# Fitting a minibinder to the loops and tail of a Thermobifida fusca monooxygenase

This site on the Thermobifida fusca monooxygenase poses an awkward chemical problem. Its hydrophobic side chains, many on loops, lie scattered among acidic ones, so a binder has to cover the greasy patches without stranding carboxylates away from water. All structures and binding effects here are computed, and none has been measured.

Target sequence: MGDDEEEYHGTVTAVFDETEVTVTAHLAGHFDPLSGEYRWTGRLVADPELDRLFRQGQRAVLLRTPEGYAGKGELVEVNVWGGYRVRGRGRPPFAVPELSAEEI

Starting binder, 88 residues: SSPLEEKLKRIKEEAKNMNLEEVKEFLRKKGYRFYAKKYTVNEEEWEEMVRNAKRGKPPSQWFFIRRPYIDKDGRTRYRVIYVSFYRR

Structure prediction before any mutation:
Amino acid sequence: MGDDEEEYHGTVTAVFDETEVTVTAHLAGHFDPLSGEYRWTGRLVADPELDRLFRQGQRAVLLRTPEGYAGKGELVEVNVWGGYRVRGRGRPPFAVPELSAEEI
Amino acid sequence: SSPLEEKLKRIKEEAKNMNLEEVKEFLRKKGYRFYAKKYTVNEEEWEEMVRNAKRGKPPSQWFFIRRPYIDKDGRTRYRVIYVSFYRR
Repeated sequence: MGDDEEEYHGTVTAVFDETEVTVTAHLAGHFDPLSGEYRWTGRLVADPELDRLFRQGQRAVLLRTPEGYAGKGELVEVNVWGGYRVRGRGRPPFAVPELSAEEI
Repeated sequence: SSPLEEKLKRIKEEAKNMNLEEVKEFLRKKGYRFYAKKYTVNEEEWEEMVRNAKRGKPPSQWFFIRRPYIDKDGRTRYRVIYVSFYRR
């Protein structure tokens, strides 16, 4: 089992080719030593526009957070609550914390 | 060695015989945010994991717990726990 804590819970702007959808997102990420890339995943809370776009075949999405971060991802599947699982590689749409020497 | 390196060394030593769930509880009790995952890898994958972790950006504090075993074909493989942790 991976992490059970969220890195981000809040509003995102989900940007598709021709439209944007503002939704609530629950996101988390980690560095993956096998691939050497940061990976992130999460879910977007159910939204009628997301459902329409997914049914139309839209998968590629850019997530932007109010803090100014952005990450490229894809919609993977609908969950049992009507929302959408999303995942991405590389820079996530949220800040990644760092442990400093002062924490000793 | 630096104070940070000594802290990492102590955490790694304390965790070296733990399984995945024990590592998670150990880090949780110490108040860290963390990510921990098990892998089963061959030698080449193990070496790649180490290279990637050393070059990864931005790295939190991290370590591996590695346990070798011999598979059905007589080849050395590893059960690895990757641990990444940081302050809340």

## R33->Y + Y35->N

The binder's loop residue R33 forms salt bridges with target E5 and E7, while Y35, on strand 1, lies against target H30 and hydrogen-bonds to it. Bearing both swaps, the binder is predicted to bind less strongly than the starting design. N35 reaches target E5 and H30, but Y33 only grazes target D4. Losing the salt bridges is a likely cost, though the swaps cannot be separated.

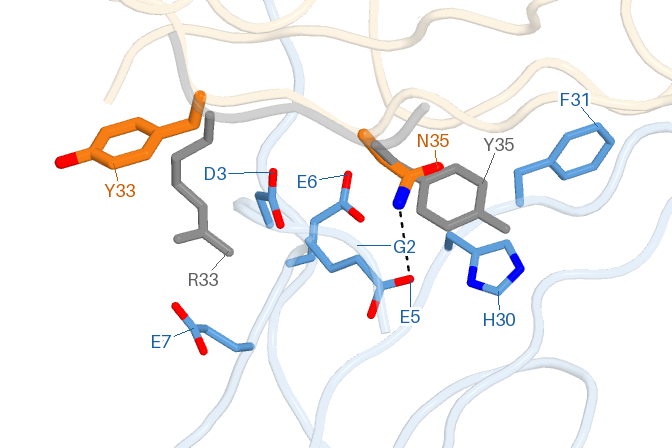
Y35->N and R33->Y near target E5, E7 and H30, with old side chains gray, new ones orange and target residues blue. Only one of the repeated predictions is pictured each time, with dashes for its possible hydrogen bonds; the discussion ignores those that don't recur across predictions.

## F64->Y

F64, on binder strand 2, rests on target P33. With tyrosine in place, predicted binding is weaker than for the current lead. The ring still meets P33, so the contacts offer no explanation; perhaps the hydroxyl sheds water without finding a partner.

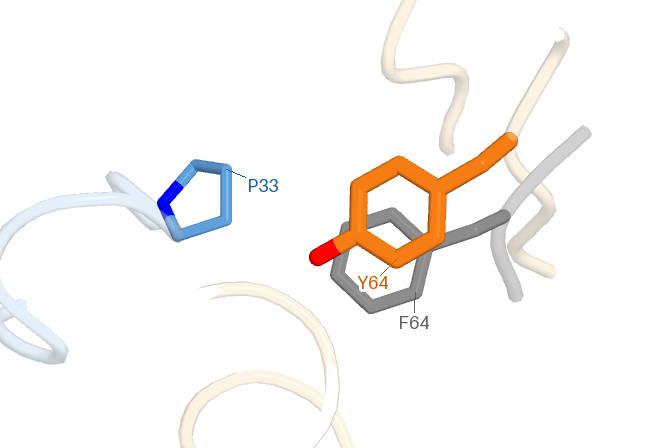
F64->Y beside target P33.

## L4->Q + N52->F

On binder helix 1, L4 touches target I104; on helix 3, N52 hydrogen-bonds to the backbone of target P33 and L34. Following these swaps, the modelled complex is less stable. The binder shifts, Q4 finds no lasting partner, and F52 spreads over target P33 through G36. That packing apparently cannot repay the lost hydrogen bonds and leucine contact.

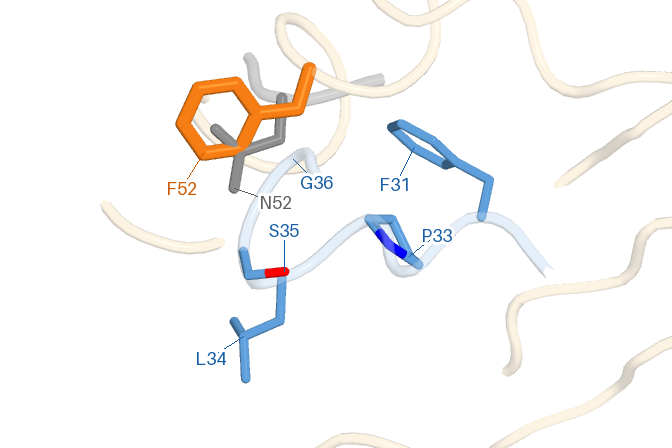
N52->F with target F31 and P33 through G36.

## Q61->G + F85->I

Q61, on binder strand 2, lies against target L99, which F85 on strand 3 only brushes. This candidate is predicted to be a far better binder and becomes the current lead. I85 now packs against L99 as G61 nearly lets go. Binder L4 also gains target L99 and A101, and binder K7 hydrogen-bonds to the A101 backbone, although binder Y86 loses target E7 and P97. Together, the smaller residues may let the target's tail settle against helix 1.

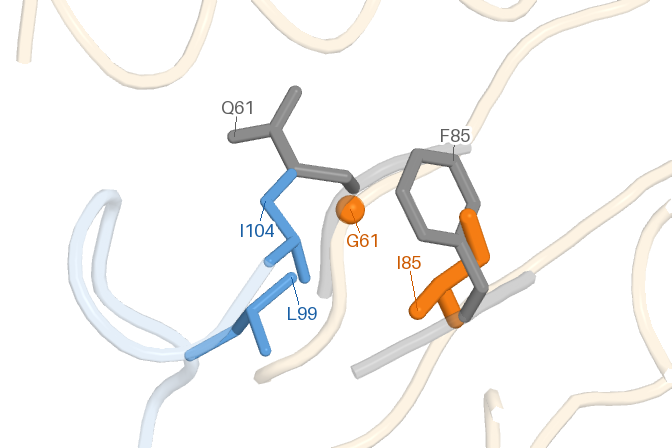
F85->I and Q61->G near target L99 and I104.

## R88->Q

The binder's terminal R88 touches target M1. Computed binding after the swap is worse than that of the current lead. Q88 makes a backbone-to-backbone hydrogen bond with target E103, but neighbouring R87 loses its salt bridge to that glutamate, probably a poor exchange.

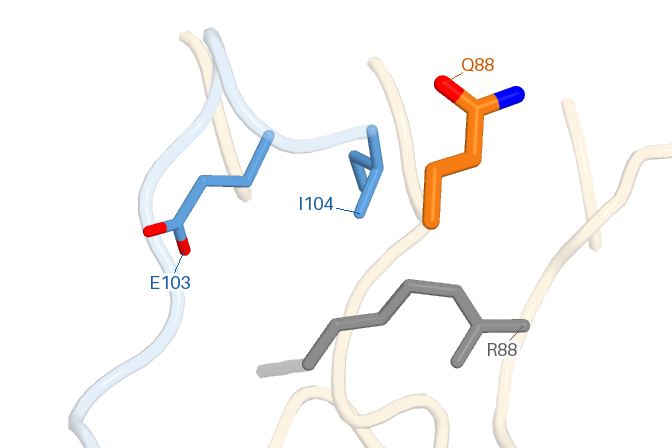
R88->Q near target E103 and I104, with the old binder overlaid on the new pose.

## R88->K

The same arginine, resting on target M1, now becomes lysine. Bearing this swap, the binder is expected to bind with essentially unchanged strength, and the lead stays. K88 has no persistent contact, while binder R33 picks up M1. Since lysine is tolerated and glutamine is not, positive charge may matter more here than packing.

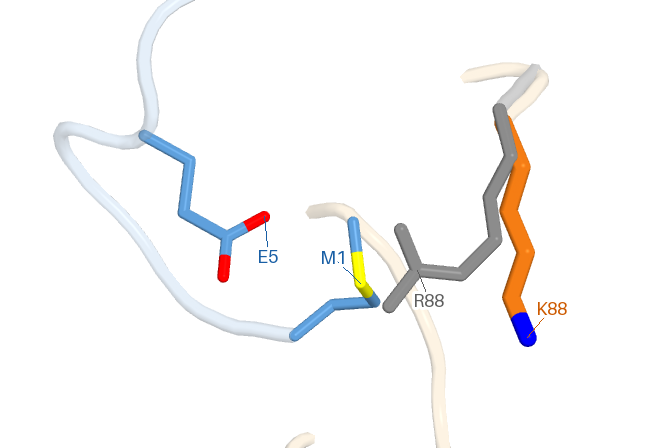
R88->K with target M1 and E5.

## Y32->L + P58->Y

Both positions lie in binder loops, Y32 against target I104 and P58 against target F31. With the pair in place, predicted binding is stronger, and both swaps carry forward. L32 keeps I104, Y58 reaches target Y38 and V96, and binder E45 meets target L34. The new ring plausibly covers more hydrophobic surface, but neither swap is tested alone.

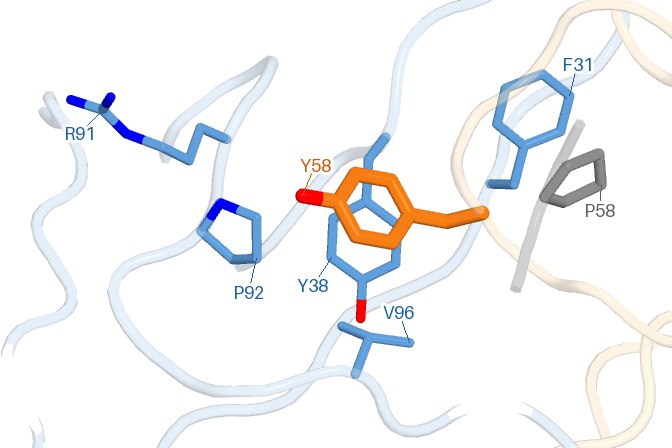
P58->Y among target F31, Y38, R91, P92 and V96.

## P59->V

Next along the binder loop, P59 contacts target F31. Following the swap, the complex is computed to be more stable, making this the current lead. V59 still sits on F31, while binder Y58 gains target R91 and binder S60 gains target E98; the E45 contact disappears. Removing proline's backbone constraint may help the whole loop fit.

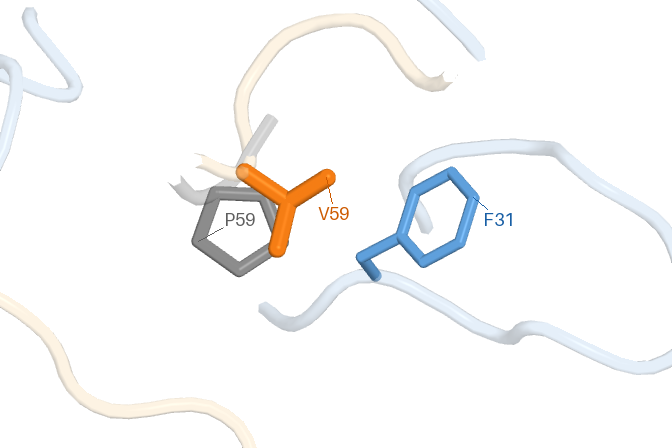
P59->V beside target F31.

## L32->F + K57->E

In the binder's loops, L32 contacts target I104, and K57 skims target F31 and Y38. This candidate is predicted to be about as good a binder as the current lead and is not kept. The contacts are unchanged, suggesting that position 32 accepts either hydrophobe and that 57 is too peripheral for its charge to matter much.

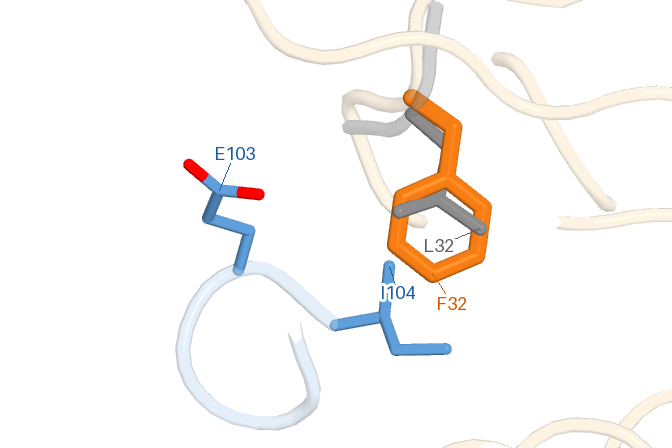
L32->F near target E103 and I104.

## Y58->F + I85->L

Binder Y58 now covers target Y38, R91, P92 and V96, while I85 holds target L99. Modelled binding after these swaps is on par with the current lead, which stays. F58 covers the same patch, so the hydroxyl looks dispensable. L85 keeps L99 and adds target I104 without evident benefit.

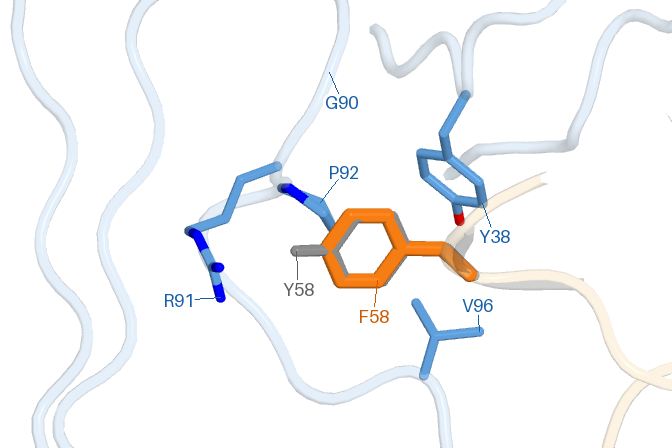
Y58->F among target Y38, R91, P92 and V96.

## K57->P

Binder K57 makes only glancing contact with target F31 and Y38. Bearing proline there, the binder has about the same predicted affinity, so lysine remains. P57 and binder N52 both settle against F31, but these additions seem to be worth little.

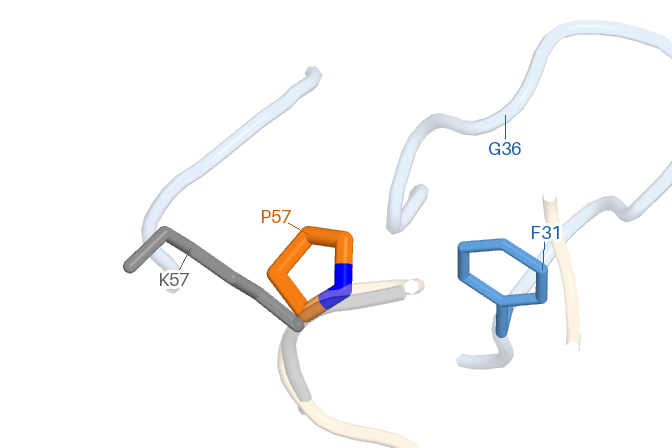
K57->P near target F31 and G36.

## L4->H + Y35->S

Binder L4 nestles among target L99, A101 and I104, and Y35 engages target H30. With both swaps in place, predicted binding is far weaker than for the current lead. The binder moves, H4 loses steady contact, and S35 scarcely reaches H30. Binder K7 also releases target A101, and L32 releases I104. Two separate anchors probably weaken at once, though their shares of the loss are unknown.

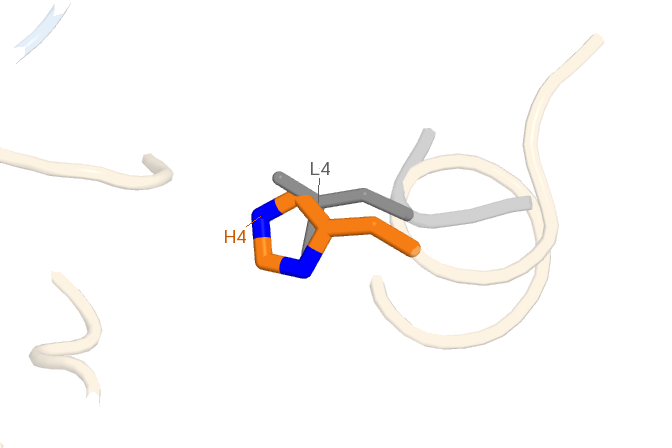
L4->H with the old binder overlaid on the new pose and no target residue near enough to draw.

## R87->K

Near the binder's end, R87 leans on target P97 and forms a salt bridge with target E103. Following the swap, the modelled complex is about equally stable, and arginine stays. K87 reproduces both interactions, so the charge seems to count for more than the group carrying it.

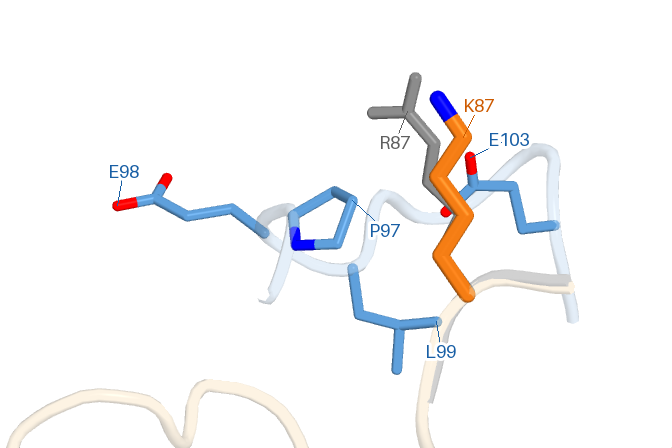
R87->K with target P97, E98, L99 and E103.

## Y39->W + Y86->F

Y39, on binder strand 1, hydrogen-bonds to target D32 and covers P33 and L34. Binder loop residue Y86 touches target H30 and V96 and hydrogen-bonds to the F31 backbone. The candidate is expected to bind about as well as the current lead, which is retained. Both hydrogen bonds go, along with some packing, yet W39 keeps P33 and L34, and F86 keeps H30. Ring contact may be the main contribution, unless the swaps offset each other.

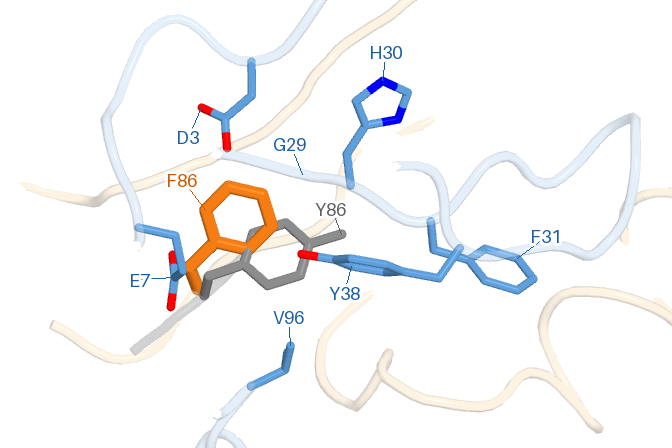
Y86->F among target E7, H30, F31, Y38 and V96.

## V59->L + Y82->E

Binder V59 touches target F31, and Y82, on strand 3, spans target F31 and P33. Predicted binding after these swaps is worse than that of the current lead. L59 keeps F31, but E82 holds only P33, and binder Y39 loses its hold on target D32 and P33. I suspect the carboxylate, which replaces a ring at a hydrophobic patch near an aspartate, though leucine may contribute.

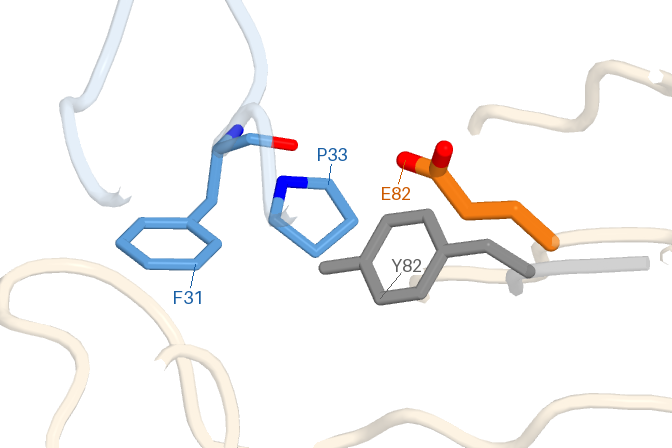
Y82->E beside target F31 and P33.

## Y35->F

Binder Y35 both packs against target H30 and hydrogen-bonds to it. Bearing phenylalanine, the binder is predicted to bind with much the same strength, and tyrosine stays. F35 loses the hydrogen bond, keeps the packing and adds target G2, suggesting that the ring suffices.

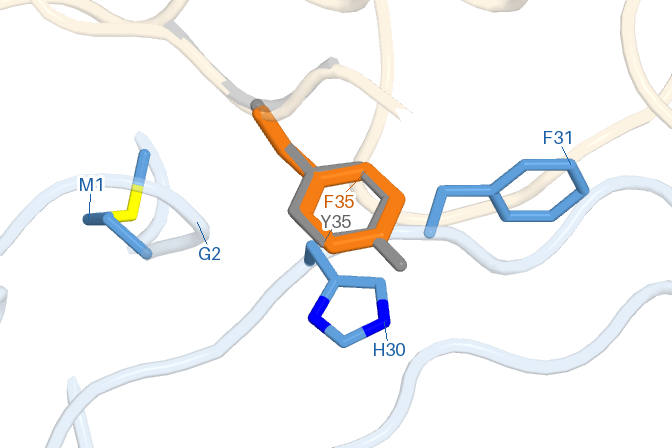
Y35->F near target M1, G2, H30 and F31.

## Y32->L + P58->Y + P59->V + Q61->G + F85->I

The best design overall carries these five swaps. Its interface is modelled with confidence, and it is predicted to bind far better than the start.

Final sequence: SSPLEEKLKRIKEEAKNMNLEEVKEFLRKKGLRFYAKKYTVNEEEWEEMVRNAKRGKYVSGWFFIRRPYIDKDGRTRYRVIYVSIYRR

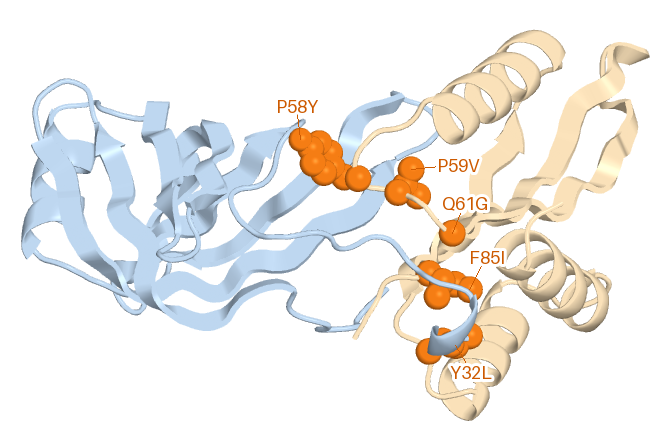
The whole final complex, with the target pale blue, the binder pale orange and side chains that differ from the start as orange spheres.

## What this target wants

The predictions favor a hydrophobic cradle for the target's L99, A101 and I104: leucine at binder position 4, a hydrophobe at 32, and isoleucine or leucine at 85 alongside glycine at 61. They also favor an aromatic at binder 58 over target Y38, R91, P92 and V96, followed by valine rather than proline at 59.

Along target H30 through L34, the favored binder presents rings at 35, 39, 64, 82 and 86, with N52 bonding to the target backbone. The hydroxyls at 35, 58 and 86 appear optional. Around the edges, the predictions favor keeping positive charge at binder 33, facing target E5 and E7, at 87, facing E103, and at 88.

They argue against tyrosine at binder 64 and glutamine at 88. Less certainly, because these swaps come in pairs, they argue against polar residues at 4, small polar ones at 35, tyrosine at 33, phenylalanine at 52 and an acid at 82.